# Substitutions in a nanobody against a bacterial DUF3859 domain-containing protein

The target, a DUF3859 domain-containing protein: MAKKKPDVSMHSHGLYDGWDRESKDLPNLVKITTEIETALDVEFGYILRIRNARNSKITFRIEHPPFKGPGGGIAPPFVGELYVKTNDFRFFLGDTIWAPVEDKRGEWRLITWLDGEKVADKTLTMV

The starting nanobody, numbered sequentially rather than by an antibody scheme: QVQLVESGGGVVQTGDSLMLSCTVSGHISDVNTVGWFRQTPRKQREFVAAIVVRNDMKIYGNSVKGRFTVSRDNAKNMVYLRMNSLKPEDTAVYFCAVLESGRTLWHLADKYDYWGQGTQVTVSS

In silico complex, binder last:
Amino acid sequence: MAKKKPDVSMHSHGLYDGWDRESKDLPNLVKITTEIETALDVEFGYILRIRNARNSKITFRIEHPPFKGPGGGIAPPFVGELYVKTNDFRFFLGDTIWAPVEDKRGEWRLITWLDGEKVADKTLTMV
Amino acid sequence: QVQLVESGGGVVQTGDSLMLSCTVSGHISDVNTVGWFRQTPRKQREFVAAIVVRNDMKIYGNSVKGRFTVSRDNAKNMVYLRMNSLKPEDTAVYFCAVLESGRTLWHLADKYDYWGQGTQVTVSS
Repeated sequence: MAKKKPDVSMHSHGLYDGWDRESKDLPNLVKITTEIETALDVEFGYILRIRNARNSKITFRIEHPPFKGPGGGIAPPFVGELYVKTNDFRFFLGDTIWAPVEDKRGEWRLITWLDGEKVADKTLTMV
Repeated sequence: QVQLVESGGGVVQTGDSLMLSCTVSGHISDVNTVGWFRQTPRKQREFVAAIVVRNDMKIYGNSVKGRFTVSRDNAKNMVYLRMNSLKPEDTAVYFCAVLESGRTLWHLADKYDYWGQGTQVTVSS
């Protein structure tokens, strides 16, 4: 059988159900949108569906508004990585709004690469 | 309740490597995220790295990107922080912590449910 090519699609993006202490599963989509009201505990991001790519490396970056980190300076972007676990894999990238709320308002750019190839680059605006 | 014990801290020189270990009581698969934080006197705990157990997602703070690596060994109920290219600025007490559930906010110390006692890392000039 011929080897299937990796396929990446954006399954959903926008507003998800709020931060949930029991959420070992993927979050549930509430609304597809790129503009989301900024409020405490609002969860936002995207879910990618990644097929035929078991063992491929995901890397990601979250660029966020210039809120302050614990040291008082502007908190840097978050970066990370994981390996695709199955040939039909779903990956959530996002965050949840925390206090103080006002400095999380603005553009959040969520970027995902698969084996170095950019496969998602989505900006969500917290309004 | 989850109990955490850090080990592997010590005094090293600039440029050295060090590996910290965190032993997690019970089954590590029963927690969502294990995080590493560090603290210097009079400052809040700073996010260093985290590993999400469900999917092995690894997240790093900018100050340690490319130098530190988080990993885990489920069979041993252990999480590791390998620290390379150490700088005097990395001097701190390092804590591991568990976020029992939740899929975000792994970068916030006050969201973590259980904490270890900490291990001192000192990097000499």

All structures and binding outcomes here were computed, and none was measured in an experiment.

## 1. D30E, K58T, G102P and T104F

This variant, set against the starting design, was a weaker predicted binder and was dropped. In CDR3, F104 traded threonine's packing on target D95 for target W19, F92 and G94, and P102 settled against W19. Nearby, binder R103 lost its salt bridge to target E43. T58 still paired with the backbone of target E81, and position 30 made no steady contact. No single substitution could be blamed.

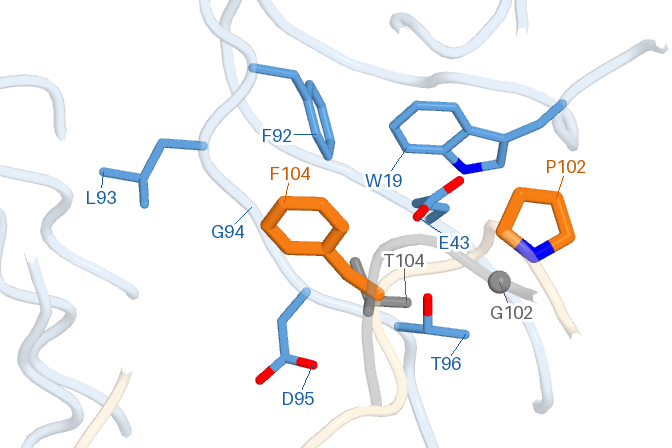
T104F and G102P near target W19, E43 and F92, with old side chains gray, new ones orange and target residues blue. Only one of the repeated predictions is pictured each time, with dashes for its possible hydrogen bonds; the discussion ignores those that don't recur across predictions.

## 2. R103L

With R103L in place, the binder outperformed the starting design in the prediction and became the incumbent. Leucine gave up arginine's salt bridge to target E43, kept the contact with target P27 and added packing on W19 and F92. Covering these nonpolar rings probably repaid the lost charge pair. Binder D30 also gained a salt bridge to target K24.

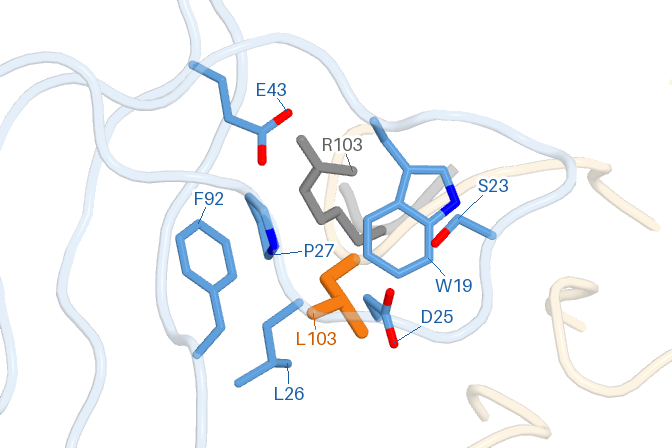
R103L among target W19, P27, E43 and F92.

## 3. K58T

Judged against the incumbent, the K58T variant's modelled hold on the target was looser, so lysine stayed. This CDR2 position kept its backbone pairing with target E81, and threonine even added a hydrogen bond to that backbone. The contacts did not explain the loss, though removing a positive charge beside a glutamate may have mattered.

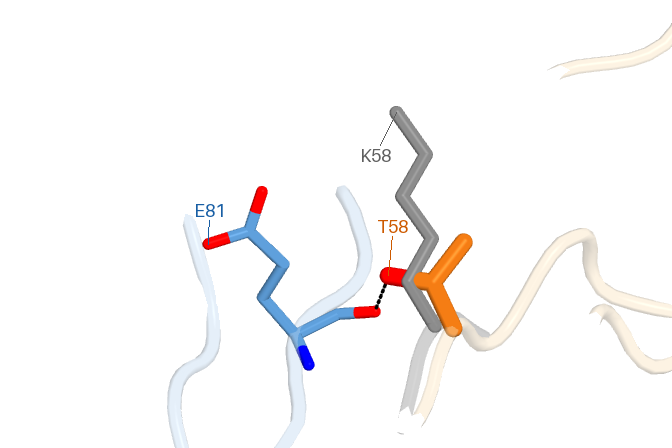
K58T beside target E81.

## 4. K58D, E100Q, S101I and G102I

The computed outcome was strongly negative for binding, and the incumbent stood. The variant could not be placed on the target with confidence, so its contacts were unknown. Chemically, D58 would bring an acid near target E81, Q100 would forfeit the salt bridge to target R21, and the isoleucines would add bulk near target W19.

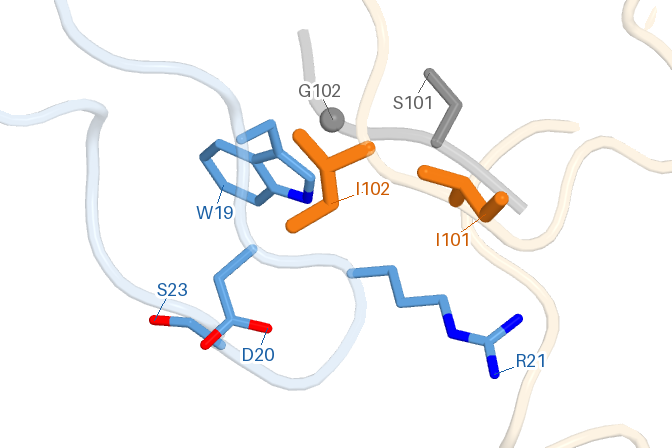
S101I and G102I near target W19, D20 and R21, with the variant laid onto the earlier design's pose.

## 5. W106M

Once W106M was in the sequence, predicted affinity was lower, and tryptophan was retained. Its ring had rested on target F78, whereas methionine found no steady partner. Neighbouring binder L105 also lost a backbone hydrogen bond to target D95. A broad, rigid ring probably anchored this part of CDR3 better than a flexible chain.

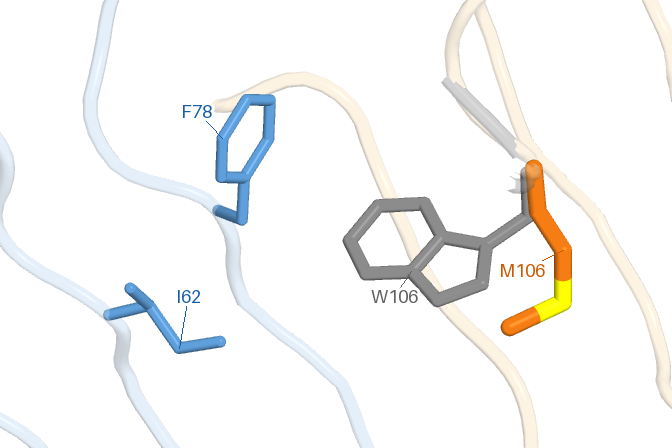
W106M near target I62 and F78.

## 6. E100R and T104S

Introducing this pair increased predicted affinity, and the variant became the incumbent. S104 preserved threonine's contacts with target D95 and T96 and added a hydrogen bond to target E43, perhaps fitting more easily without the methyl group. R100 exchanged a salt bridge with target R21 for one with E22, despite now lying near R21's like charge. The credit could not be divided between them.

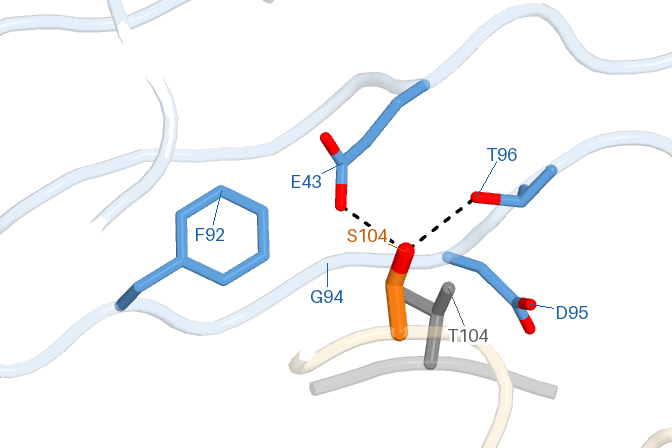
T104S among target E43, D95 and T96.

## 7. S29P, R54E, I59V and L103I

This variant was a weaker predicted binder than the incumbent and was set aside. Binder S29 and R54 had each hydrogen-bonded to target K24. P29 made no steady contact, and E54 only packed against that lysine. I103, branched closer to its backbone, merely grazed target L26 and F92, where leucine had packed. V59 preserved the contact with target F60.

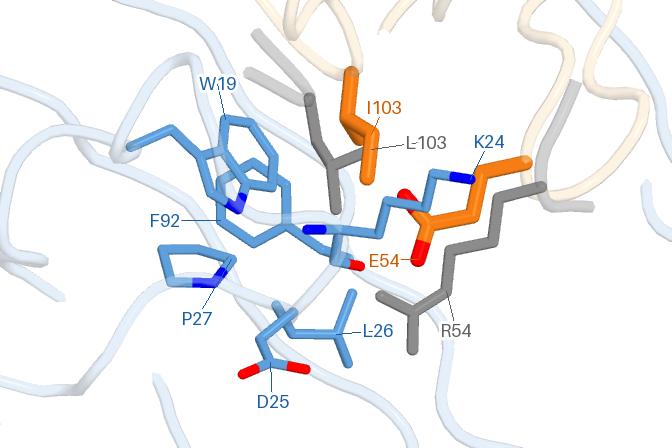
L103I and R54E near target K24, L26 and F92.

## 8. V31E, G102F, S104Q and L105I

With these substitutions, the binder fell far short of the incumbent in the model, and none was kept. E31 gained a salt bridge to target R21 and F102 packed on target W19, but I105 lost leucine's contact with W19. Q104 reached target F92 and G94, abandoning serine's hydrogen bonds to E43 and T96. In CDR2, M57 and I59 lost packing on target F91 and F60, suggesting a wider shift.

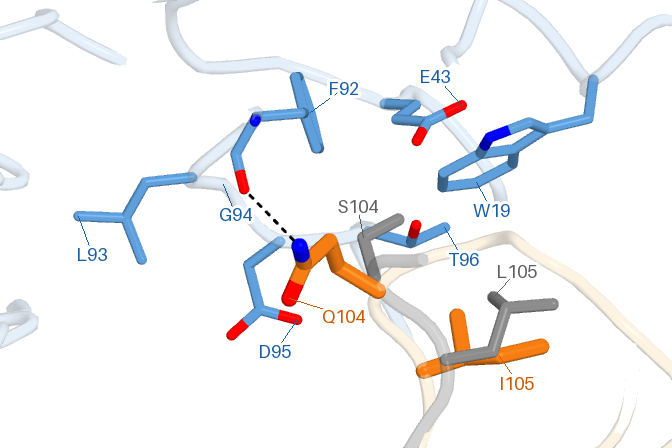
S104Q and L105I near target W19, E43, F92 and T96.

## 9. V31I, S104Y, L108Q and D113W

This variant's predicted hold was far looser, leaving the incumbent in place. Y104 packed on target W19 and F92 instead of hydrogen-bonding to E43 and T96, and W113 gave up aspartate's salt bridge to target R21. Q108 stayed on target W98 and bonded to the T96 backbone, while I31 had no steady partner. The lost polar contacts may have outweighed the new packing.

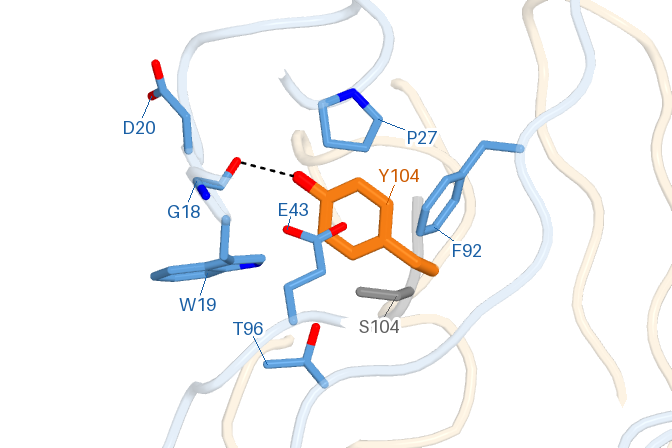
S104Y near target W19, E43, F92 and T96.

## 10. S104H

The computed result for S104H was strongly negative for binding, so serine stayed. Histidine still hydrogen-bonded to target E43 and T96 and added packing on W19 and F92. However, binder S29, M57 and I59 lost their contacts with target K24, F91 and F60. This lone substitution suggested that bulk at 104 disturbed the wider fit even when local hydrogen bonds survived.

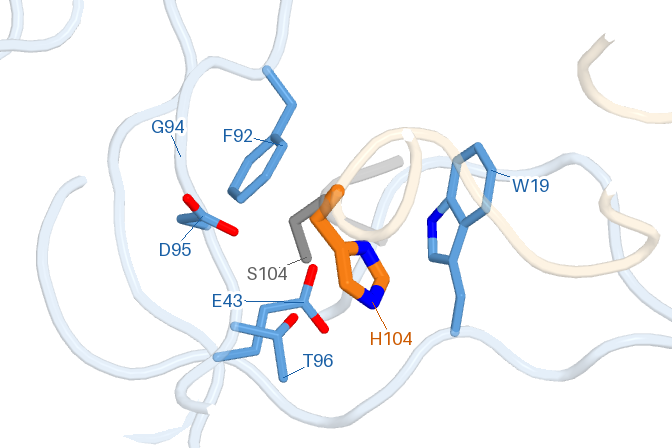
S104H among target W19, E43, F92 and T96.

## 11. D30Y and G102P

With this pair in the sequence, expected affinity was lower, and neither was adopted. P102 packed and hydrogen-bonded against target W19, which glycine had only brushed, while Y30 skimmed target R21 and K24. Binder R100 lost its salt bridge to target E22, and binder S101 lost contacts with D20 and R21. Proline's rigid backbone may have pulled these neighbours away, but it was not tested alone.

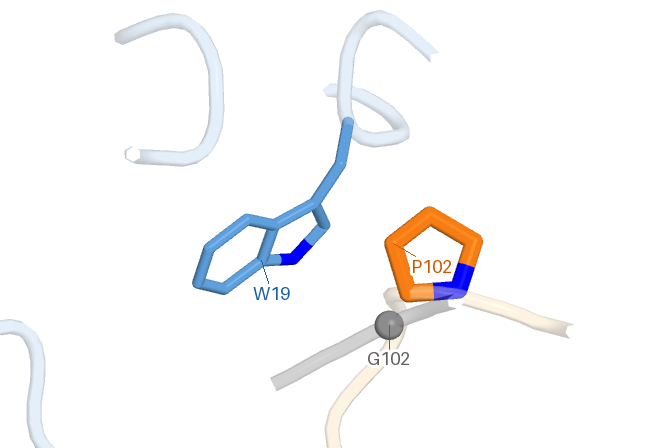
G102P beside target W19.

## 12. V31H, D56W, S101T and S104K

Introducing these substitutions sharply decreased predicted affinity, and the variant was discarded. W56 forfeited aspartate's salt bridge to target K85. K104 packed on target W19 without serine's hydrogen bonds to E43 and T96, and T101 lost those to the backbone of target D20 and R21. H31 gained contacts with target R21 and K24, apparently too little to compensate.

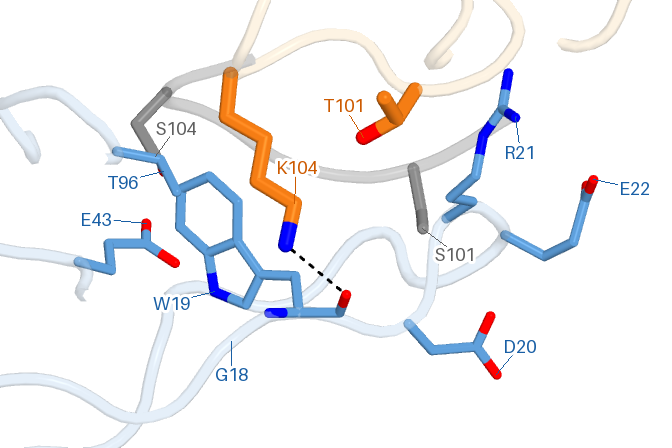
S104K and S101T near target W19, D20, R21 and E43.

## 13. I28L, V52I, G102R and L103R

This variant was a stronger predicted binder and replaced the incumbent. Both arginines packed on target W19, with R102 forming a salt bridge to target D25, and R103 bridging to E43 and bonding to the D41 backbone. Arginine's long stem and charged tip plausibly suited an aromatic ring flanked by acids. L28 and I52 made no steady contact, and no substitution was isolated. Leucine had earlier beaten arginine at 103, so that preference may have depended on its neighbours.

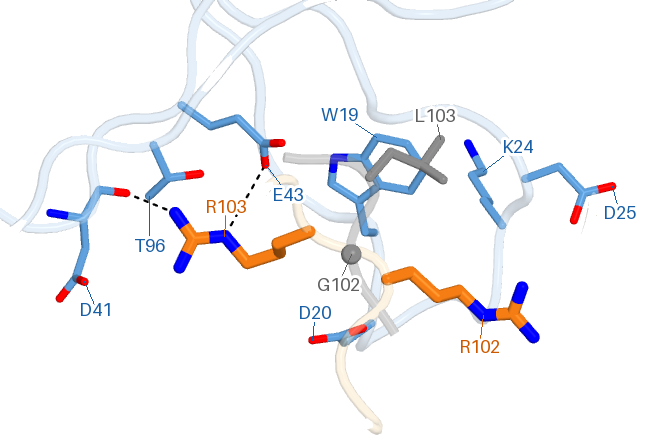
L103R and G102R among target W19, D25, D41 and E43.

## 14. S104L

With S104L in place, the binder underperformed the incumbent in the prediction, and serine again stayed. Leucine kept backbone hydrogen bonds to target E43 and T96 and packed on F92 and G94, but lost the hydroxyl's bond to E43 and the packing on D95. Framework F47 also slipped off target F78. Nonpolar bulk seemed a poor substitute for a small polar group.

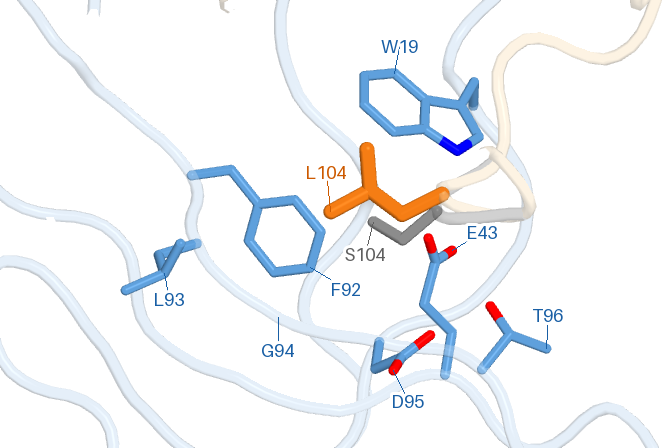
S104L near target E43, F92, G94 and T96.

## 15. I59L, S101Y, R102M and L108D

Judged against the incumbent, this variant's modelled hold was far looser, and it was dropped. M102 lost the salt bridge to target D25 and scarcely reached W19. D108 still lay on target W98, but placed a charge against that ring. Y101 gained contacts with target R21, and L59 stayed on target F60. The changes at 102 and 108 were plausible, unproven causes.

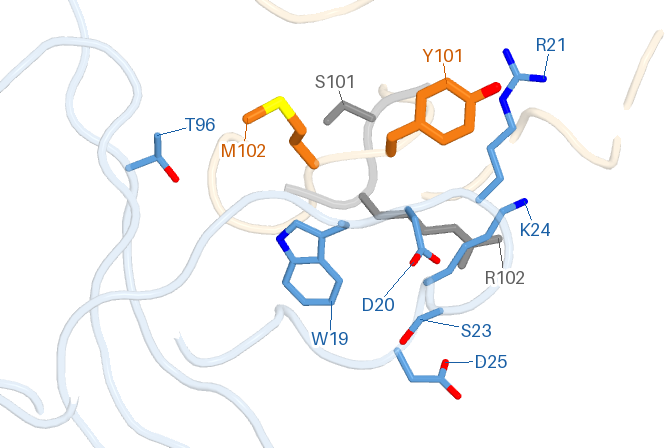
R102M and S101Y near target W19, R21 and D25.

## What the target wants from a binder

The best design was variant 13, predicted with a confident interface to bind far better than the start. It differed by I28L, V52I, E100R, G102R and T104S, with position 103 back at arginine.

Its sequence: QVQLVESGGGVVQTGDSLMLSCTVSGHLSDVNTVGWFRQTPRKQREFVAAIIVRNDMKIYGNSVKGRFTVSRDNAKNMVYLRMNSLKPEDTAVYFCAVLRSRRSLWHLADKYDYWGQGTQVTVSS

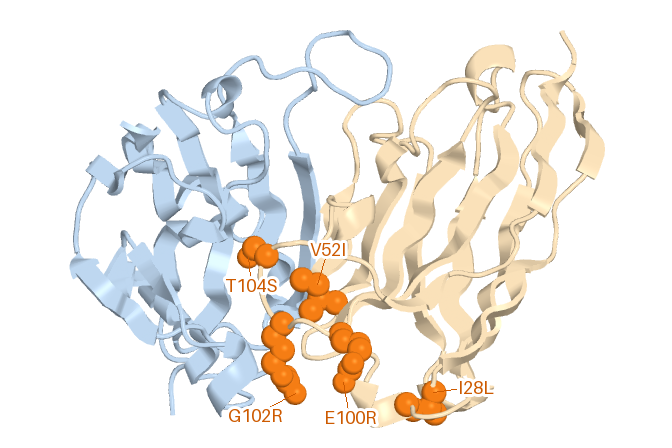
The whole final complex, with the target pale blue, the binder pale orange and side chains that differ from the start as orange spheres.

The predictions favored a CDR3 with a small hydroxyl-bearing residue at 104, bonded to target E43 and T96, and tryptophan at 106 against target F78. Arginines at 102 and 103 suited target W19 and its acidic neighbours, although leucine also served at 103. Binder H107 and L108 covered target W98, and H107, never varied, also bonded to D95.

In and beside CDR2, the favored design paired the backbones of K58 and Y60 with target E81 and V79, placed nonpolar M57 and I59 on target F60, and set acidic D56 against target K85.

The predictions argued most clearly against enlarging position 104, where every residue bigger than threonine appeared only in losing variants. They also disfavored methionine at 106 and threonine at 58. More tentatively, they discouraged proline at 102 and removing the charge at 56, since those changes came only in groups.